A single histidine, the only one in the target, sits on a helix near a leucine and two arginines, in a surface that continues across neighbouring helices and loops. The target is an HTH cro/C1-type domain-containing protein from Eubacteriales, of which this sequence may be one domain, and the binder is an 87-residue minibinder.

Target: MDFCQKLLQLRSEKKVTQEAVATACGMTLRQYHRFEKGEQKPGFDNLRNMADFYGVSVDWLMGRTERREVWR

Starting design: GKKVNVFGMIPEEDEAYEPAEMTVSEANEFISSIRDAAKAEGKKYVVEIVDPAKDPDANGNGPAATTKVVFDPENGEYIDATIIAEQ

The two are predicted to dock like this:
């Protein structure tokens, strides 16, 4: 599952709009829309903020593991 | 005239207009049409206007400098529409 498909899945599970995610993550609506459509990859801060908002590991978002949860 | 990048979206439907570069005058006309559409359809519309010289979207880095205009039929709230007004 691609990075952008993972974002769509996560947002669908939370039942929130793209605007709500963008606001919560401190990015513009245009930026989040492009990440979710696969038109652009996020930079460091945007990636961290999305991972924190959705409560998932950055490694899972990047496809480095099949485990969604943050290891603590 | 000066060009800006314009992005328009209906957030609740995940529907976006094709992003377009246009003059400030054209952006004002677009925003007017979006205001009318939001009222007619009873749907929230969001428009973001970006100066292309300051657009960090190419690298996916932090918040871009943007002007955001929101047309919300229930709240009527506009966040910042002043960049689109020609003086």

All structures and outcomes here come from computation, and none from measurement. Each mutant is made from the best design so far, called the baseline, and is compared with it. Edits always refer to the binder.

The first mutant, V50E, replaces a valine on the binder's fourth strand. Val50 has no contacts to assign, since the starting design cannot be placed reliably on the target. Should the binder carry V50E, its predicted affinity rises greatly. Glu50 forms a salt bridge with target Arg34, and this charge pairing probably helps fix the binder's orientation. V50E is carried forward.

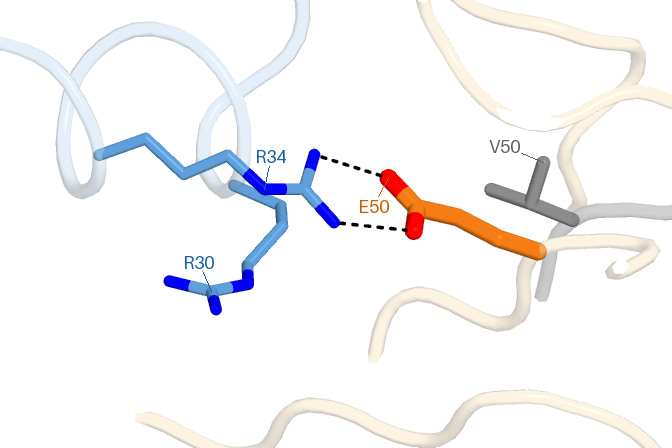
V50E beside target Arg30 and Arg34, with the old side chain in gray, the new in orange and target residues in blue. Dashes in these pictures mark polar contacts in a single prediction; the text goes by what most predictions agree on, which may be fewer bonds.

N61Q lengthens a loop asparagine that grazes target Gly43, Phe44, Asp45 and Asn46. Set against the baseline, this mutant is predicted to underperform. The Gln61 backbone hydrogen-bonds to target Gln31, the binder's Asp57 backbone bonds to target Gln40, and binder Lys68 rests against target Glu19. These added contacts do not explain the decline, and the edit is dropped.

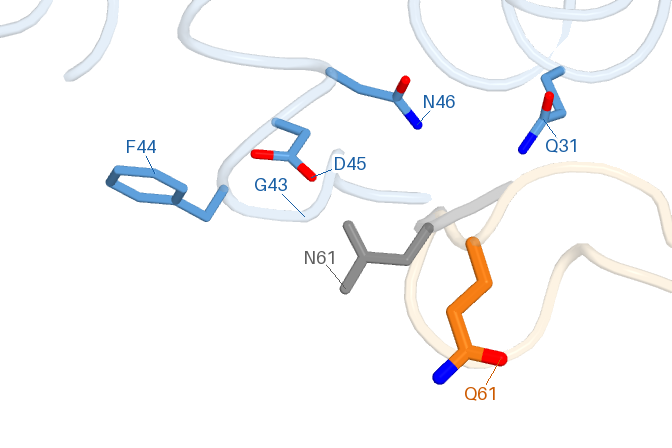
N61Q with target Gln31, Gly43, Phe44, Asp45 and Asn46.

M9V/P19W/P63Q alters Met9, which lies against target Gln18 and Leu29; Pro19, which meets target Arg30; and Pro63, which brushes target Thr28 and Gln31. The computed outcome is a severely destabilized complex, with no dependable binding geometry. Lost methionine packing or the bulk of tryptophan could be responsible, but the edits cannot be separated.

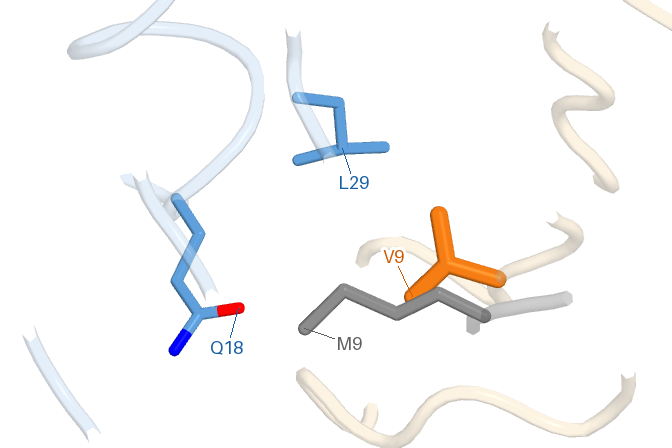
M9V with target Gln18 and Leu29.

F7I removes a first-strand aromatic ring that covers target Leu29, Arg30 and His33. The modelled interaction suffers badly, and the binder no longer has a well-defined position. A shorter, branched isoleucine probably cannot span this stretch of helix as the flat ring does.

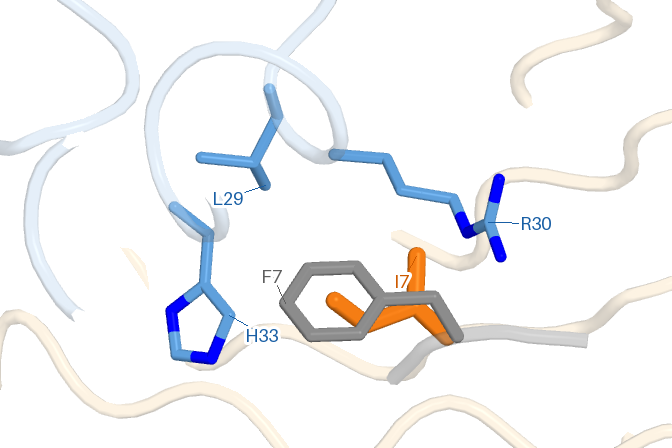
F7I with target Leu29, Arg30 and His33.

P11A/E48W/P56Q changes Pro11, which contacts target Thr17 and Glu19, and Pro56, which just reaches target Arg34. It also replaces Glu48, which sits against target Thr28 and Leu29 and hydrogen-bonds to the backbone of Leu29 and Arg30. In comparison to the baseline, the mutant shows a large loss of predicted affinity. No reliable complex emerges. Tryptophan cannot accept hydrogen bonds as a carboxylate does, a plausible cause, although either proline edit may contribute.

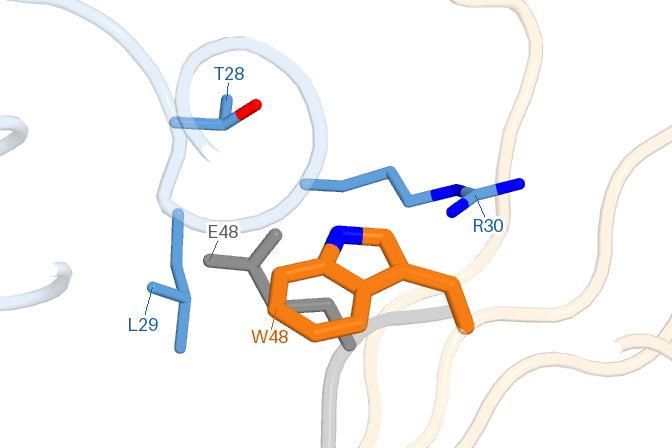
E48W with target Thr28, Leu29 and Arg30.

K44R exchanges a loop lysine that forms a salt bridge with target Glu19. The expectation from the model is that K44R strengthens binding. Arg44 keeps the bridge, while binder Glu12 comes close to the like-charged target Glu19. The broader guanidinium group may pair with the carboxylate well enough to outweigh that repulsion. The baseline becomes K44R/V50E.

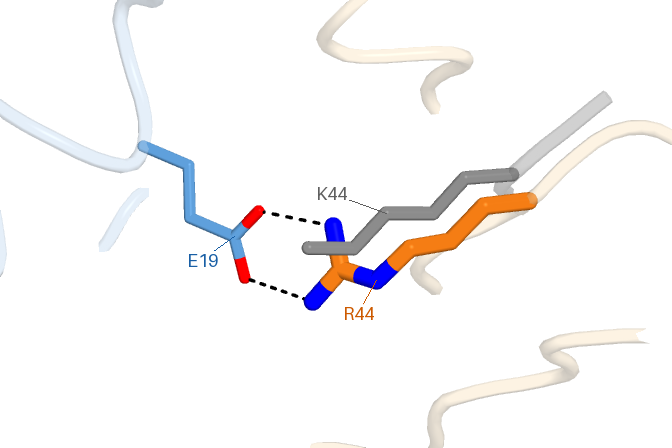
K44R with target Glu19.

N61Q is then made on this baseline, where Asn61 only skims target Asn46. With this edit in place, predicted affinity falls. Gln61 scarcely reaches target Asp45, and binder Glu12 moves away from target Glu19. The binder also loses the Asp14 hydrogen bond to target Gln18 and the Glu50 bridge to target Arg34, which likely accounts for the decline.

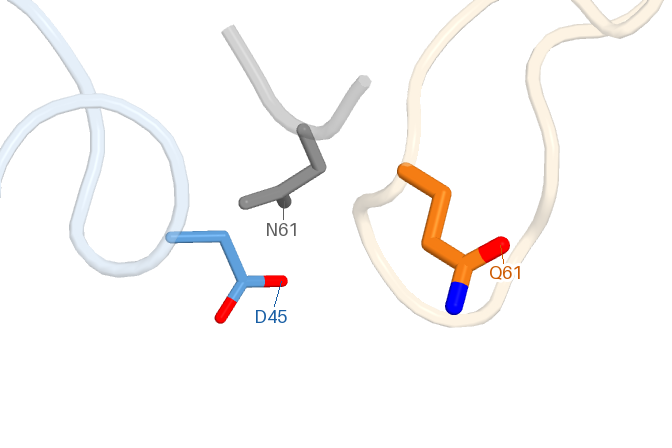
N61Q with target Asp45, the old binder superimposed on the new pose.

T66V substitutes a methyl for the hydroxyl of a fifth-strand threonine that touches target Thr28. Its computed standing is below the baseline. Val66 still meets that threonine, but the links from binder Asp14 to target Gln18 and from binder Glu50 to target Arg34 disappear. The cost therefore seems to arise away from the edited position.

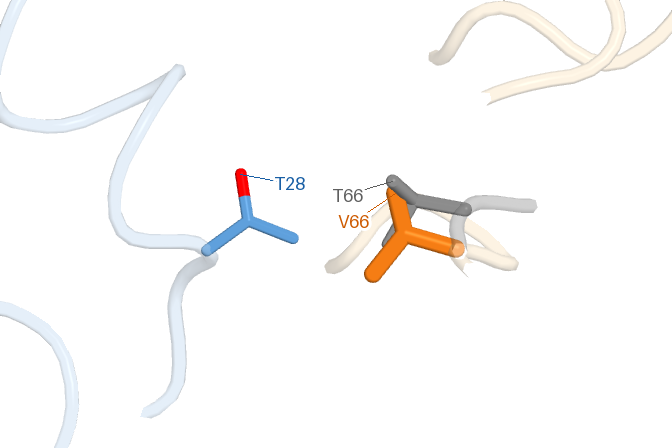
T66V with target Thr28.

A65V enlarges a loop alanine that has no consistent contact with the target. The edit leaves the predicted stability of the complex about the same. Val65 now leans on target Thr28, and binder Glu50 on target Arg30, but this extra packing apparently adds little. The baseline stays K44R/V50E.

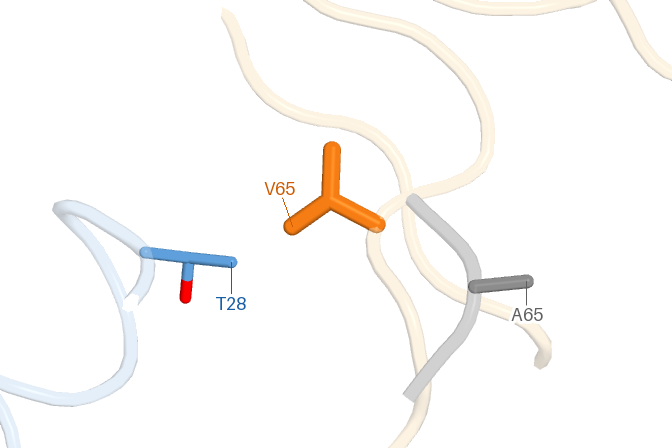
A65V with target Thr28, the old binder superimposed on the new pose.

A16P/E50T/P73A replaces Ala16, which grazes target His33; Glu50, the partner of target Arg34; and Pro73, which makes no lasting target contact. The predicted interaction suffers greatly. Pro16 packs against the histidine, while Thr50 and Ala73 do not engage the target. Binder Asp55 and Asp57 gain bridges to target Arg30, but binder Pro19 leaves it, and binder Asp14 merely rests against target Gln18. Losing the Glu50 bridge is a likely cause, given the effect of V50E, although a proline in the second strand may also be disruptive.

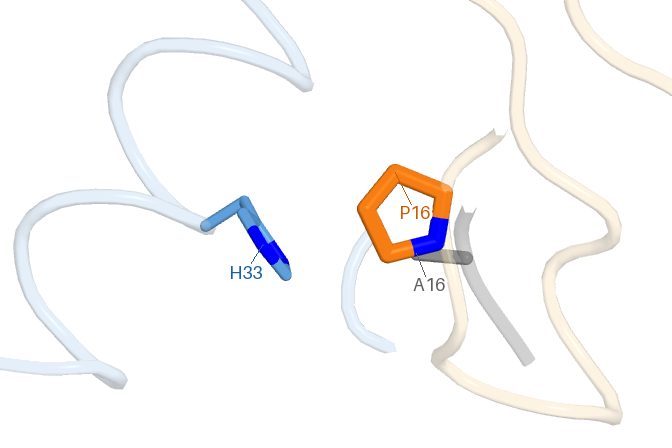
A16P with target His33.

N61Q/A65V/K68R changes Asn61, in faint contact with target Asn46; Ala65, which has no steady partner; and Lys68, bridged to target Glu19. Relative to the baseline, this mutant shows a gain in predicted affinity. The binder shifts, with Arg68 keeping the bridge and Val65 meeting target Thr28. Gln61 now nestles against target Phe35 and Pro42 and hydrogen-bonds to target Asn46 and the backbone of target Lys41 and Gly43, while its own backbone bonds to target Gln31 and Gln40. Alone, N61Q is unfavourable and A65V neutral, so the glutamine may fit only in the shifted arrangement. K68R is not tested alone, and no single edit can take the credit. All three join the baseline.

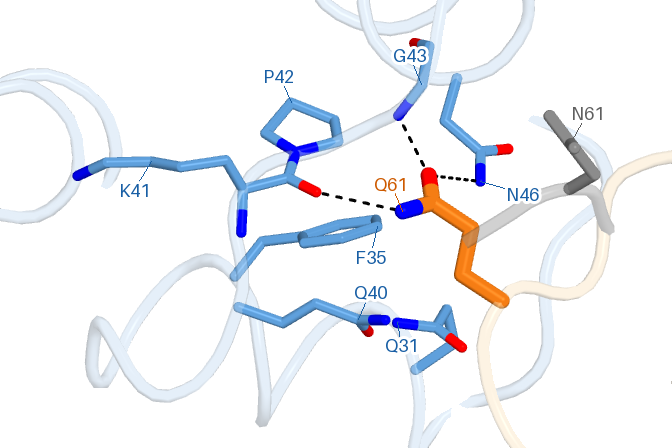
N61Q with target Gln31, Phe35, Gln40 to Gly43 and Asn46, the old binder superimposed on the new pose.

E48D shortens the glutamate that lies against target Leu29 and bonds to the backbone of Leu29 and Arg30. The modelled result is a sharp destabilization, and the binder cannot be placed with confidence. Since the charge is conserved, reach appears to matter: a carboxylate held one methylene closer probably falls short of the target backbone.

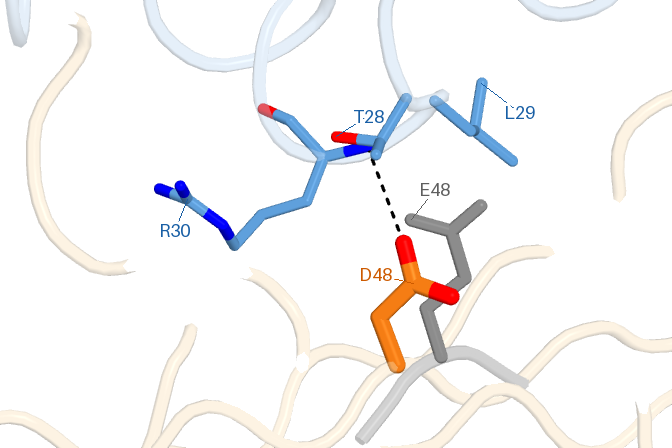
E48D with target Thr28, Leu29 and Arg30.

A16Q/P19E/G62F alters Ala16, at the edge of target His33; Pro19, against target Arg30; and Gly62, whose backbone bonds to target Gln31. The computed interaction deteriorates greatly. Gln16 hydrogen-bonds to the histidine and Glu19 of the binder bridges to the arginine, yet Phe62 finds no steady partner. The binder shifts, picking up contacts with target Thr23 and Thr28 but losing its hydrogen bond to target Gln18 and its bridge to Arg34. Replacing glycine or proline may reshape the loops at a cost that the new polar contacts cannot repay.

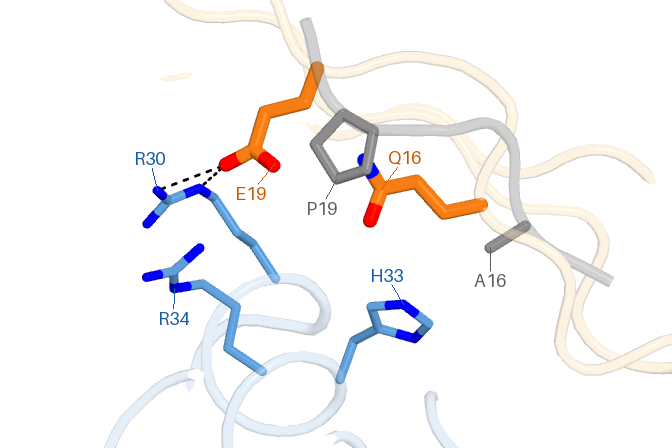
P19E and A16Q with target Arg30, His33 and Arg34.

Q61Y puts an aromatic ring in place of the glutamine that bonds to target Gln31, Asn46 and the loop from Gln40 to Gly43. The edit is expected to weaken binding substantially. Tyr61 only brushes target Gln31, Gly43 and Asn46. As the binder moves, its Glu50 switches from target Arg34 to Arg30, and its Asp14 loses the bond to target Gln18. Tyrosine presumably cannot reproduce the hydrogen bonding of the slender amide.

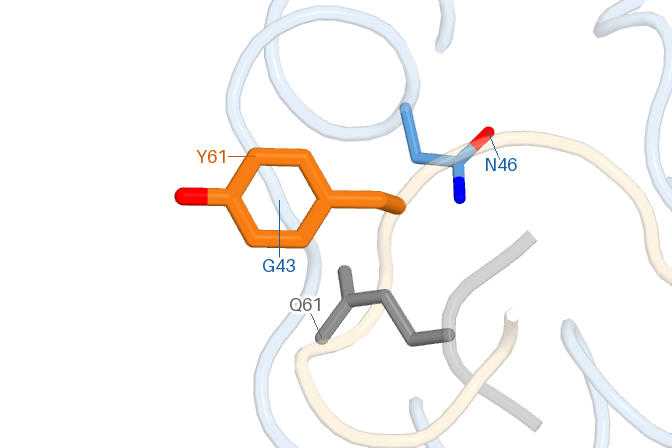
Q61Y with target Gly43 and Asn46, the old binder superimposed on the new pose.

G8A adds a methyl at a first-strand position with no regular target contact. Should the binder carry G8A, its predicted affinity holds roughly steady. Ala8 likewise has no partner. Backbone bonds from binder Asn59 to target Asn46 and from binder Gly62 to target Gln31 lapse, suggesting that they contribute little. The edit is not kept.

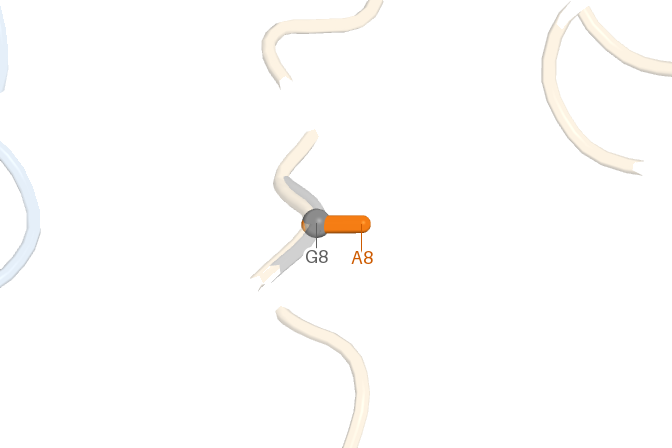
G8A, with no target residue near enough to draw.

R44L/Q61H/V65M replaces Arg44, bridged to target Glu19; Gln61, with its network around target Pro42; and Val65, against target Thr28. The set is predicted to underperform the baseline by a wide margin. Leu44 and Met65 make no steady contact, and His61 simply rests on target Gly43. The displaced binder gains contacts at target Thr23 and Thr28 but gives up its polar links to Gln18 and Arg34. Each edit removes an interaction, so the cost may be shared.

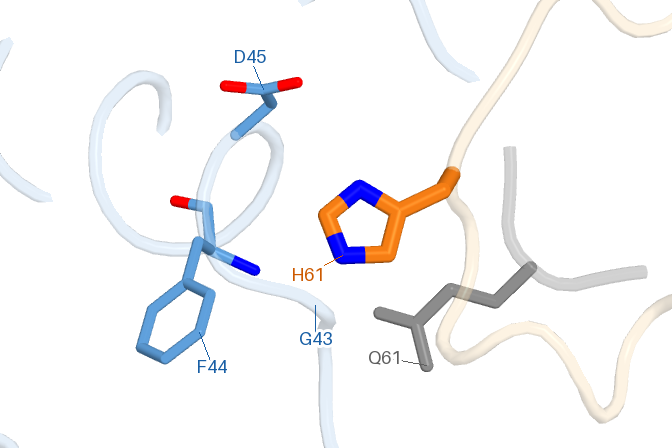
Q61H with target Gly43, Phe44 and Asp45, the old binder superimposed on the new pose.

E29K reverses a charge on the binder's first helix, where Glu29 does not engage the target. The modelled complex is left about as stable as before. Lys29 finds no partner either, which probably explains the indifference, and the baseline is retained.

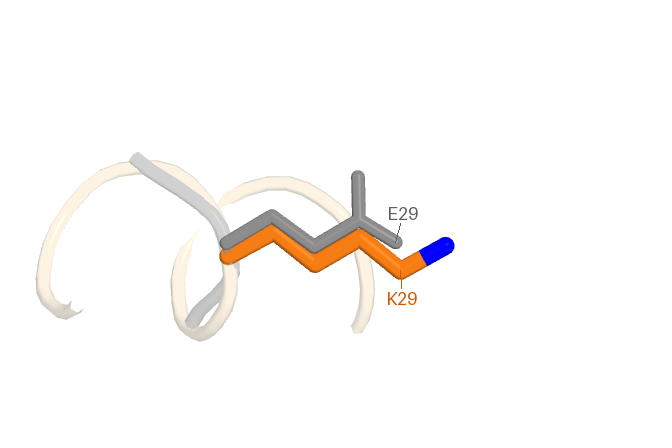
E29K, with no target residue near enough to draw.

P11A/E12F/R68F changes residues around target Glu19: Pro11 packs against it and target Thr17, Glu12 brings a like charge near it, and Arg68 bridges to it. The predicted interaction suffers heavily. Ala11 and Phe12 both touch target Thr17, while Phe68 just grazes target Thr23 and Leu29. Despite new packing by binder Val46 and Glu48, the polar links to target Gln18 and Arg34 are lost, as is the Gln61 backbone bond to target Gln31. Any relief of repulsion seems outweighed, perhaps by loss of the Arg68 bridge, though no edit is isolated.

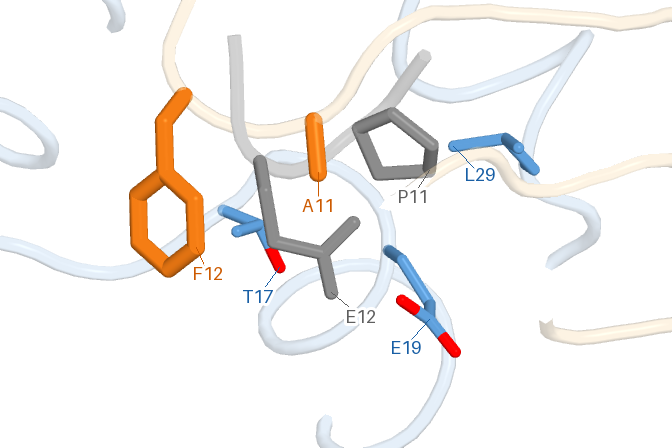
P11A and E12F with target Thr17, Glu19 and Leu29.

The best design overall is K44R/V50E/N61Q/A65V/K68R, which has a confidently modelled interface and is predicted to bind far better than the starting design.

Final design: GKKVNVFGMIPEEDEAYEPAEMTVSEANEFISSIRDAAKAEGKRYVVEIEDPAKDPDANGQGPAVTTRVVFDPENGEYIDATIIAEQ

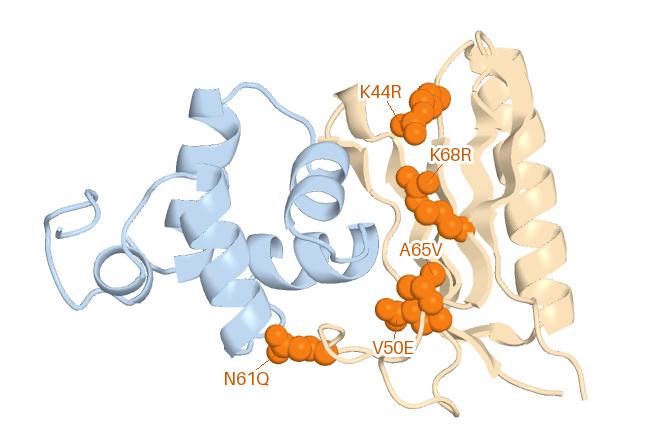
The final complex, with the target in pale blue, the binder in pale orange and side chains that differ from the start as orange spheres.

The predictions favor a binder that covers the target's Leu29, Arg30 and His33 with nonpolar side chains and surrounds that patch with matched polar groups. Binder position 7 prefers phenylalanine to isoleucine, with Met9, Pro19 and Val46 packing nearby, and position 48 needs the full length of glutamate to reach the target backbone. An acid at binder position 50 pairs with target Arg34. Basic residues at 44 and 68 pair with target Glu19, with arginine preferred to lysine at 44. Glutamine at binder position 61 suits the target loop around Pro42, but does so here only alongside Val65 and Arg68.

The predictions disfavor shortening binder Phe7 or Glu48, placing tyrosine at 61 or valine at 66, and combinations that strip away the salt bridges. Many of the poorer mutants lose both the Glu50 bridge to target Arg34 and the Asp14 bond to target Gln18, often while gaining contacts elsewhere. Alanine at binder position 8 and lysine at 29 are tolerated without benefit. On the whole, the models favor edits that add to the interface while leaving its existing anchors in place.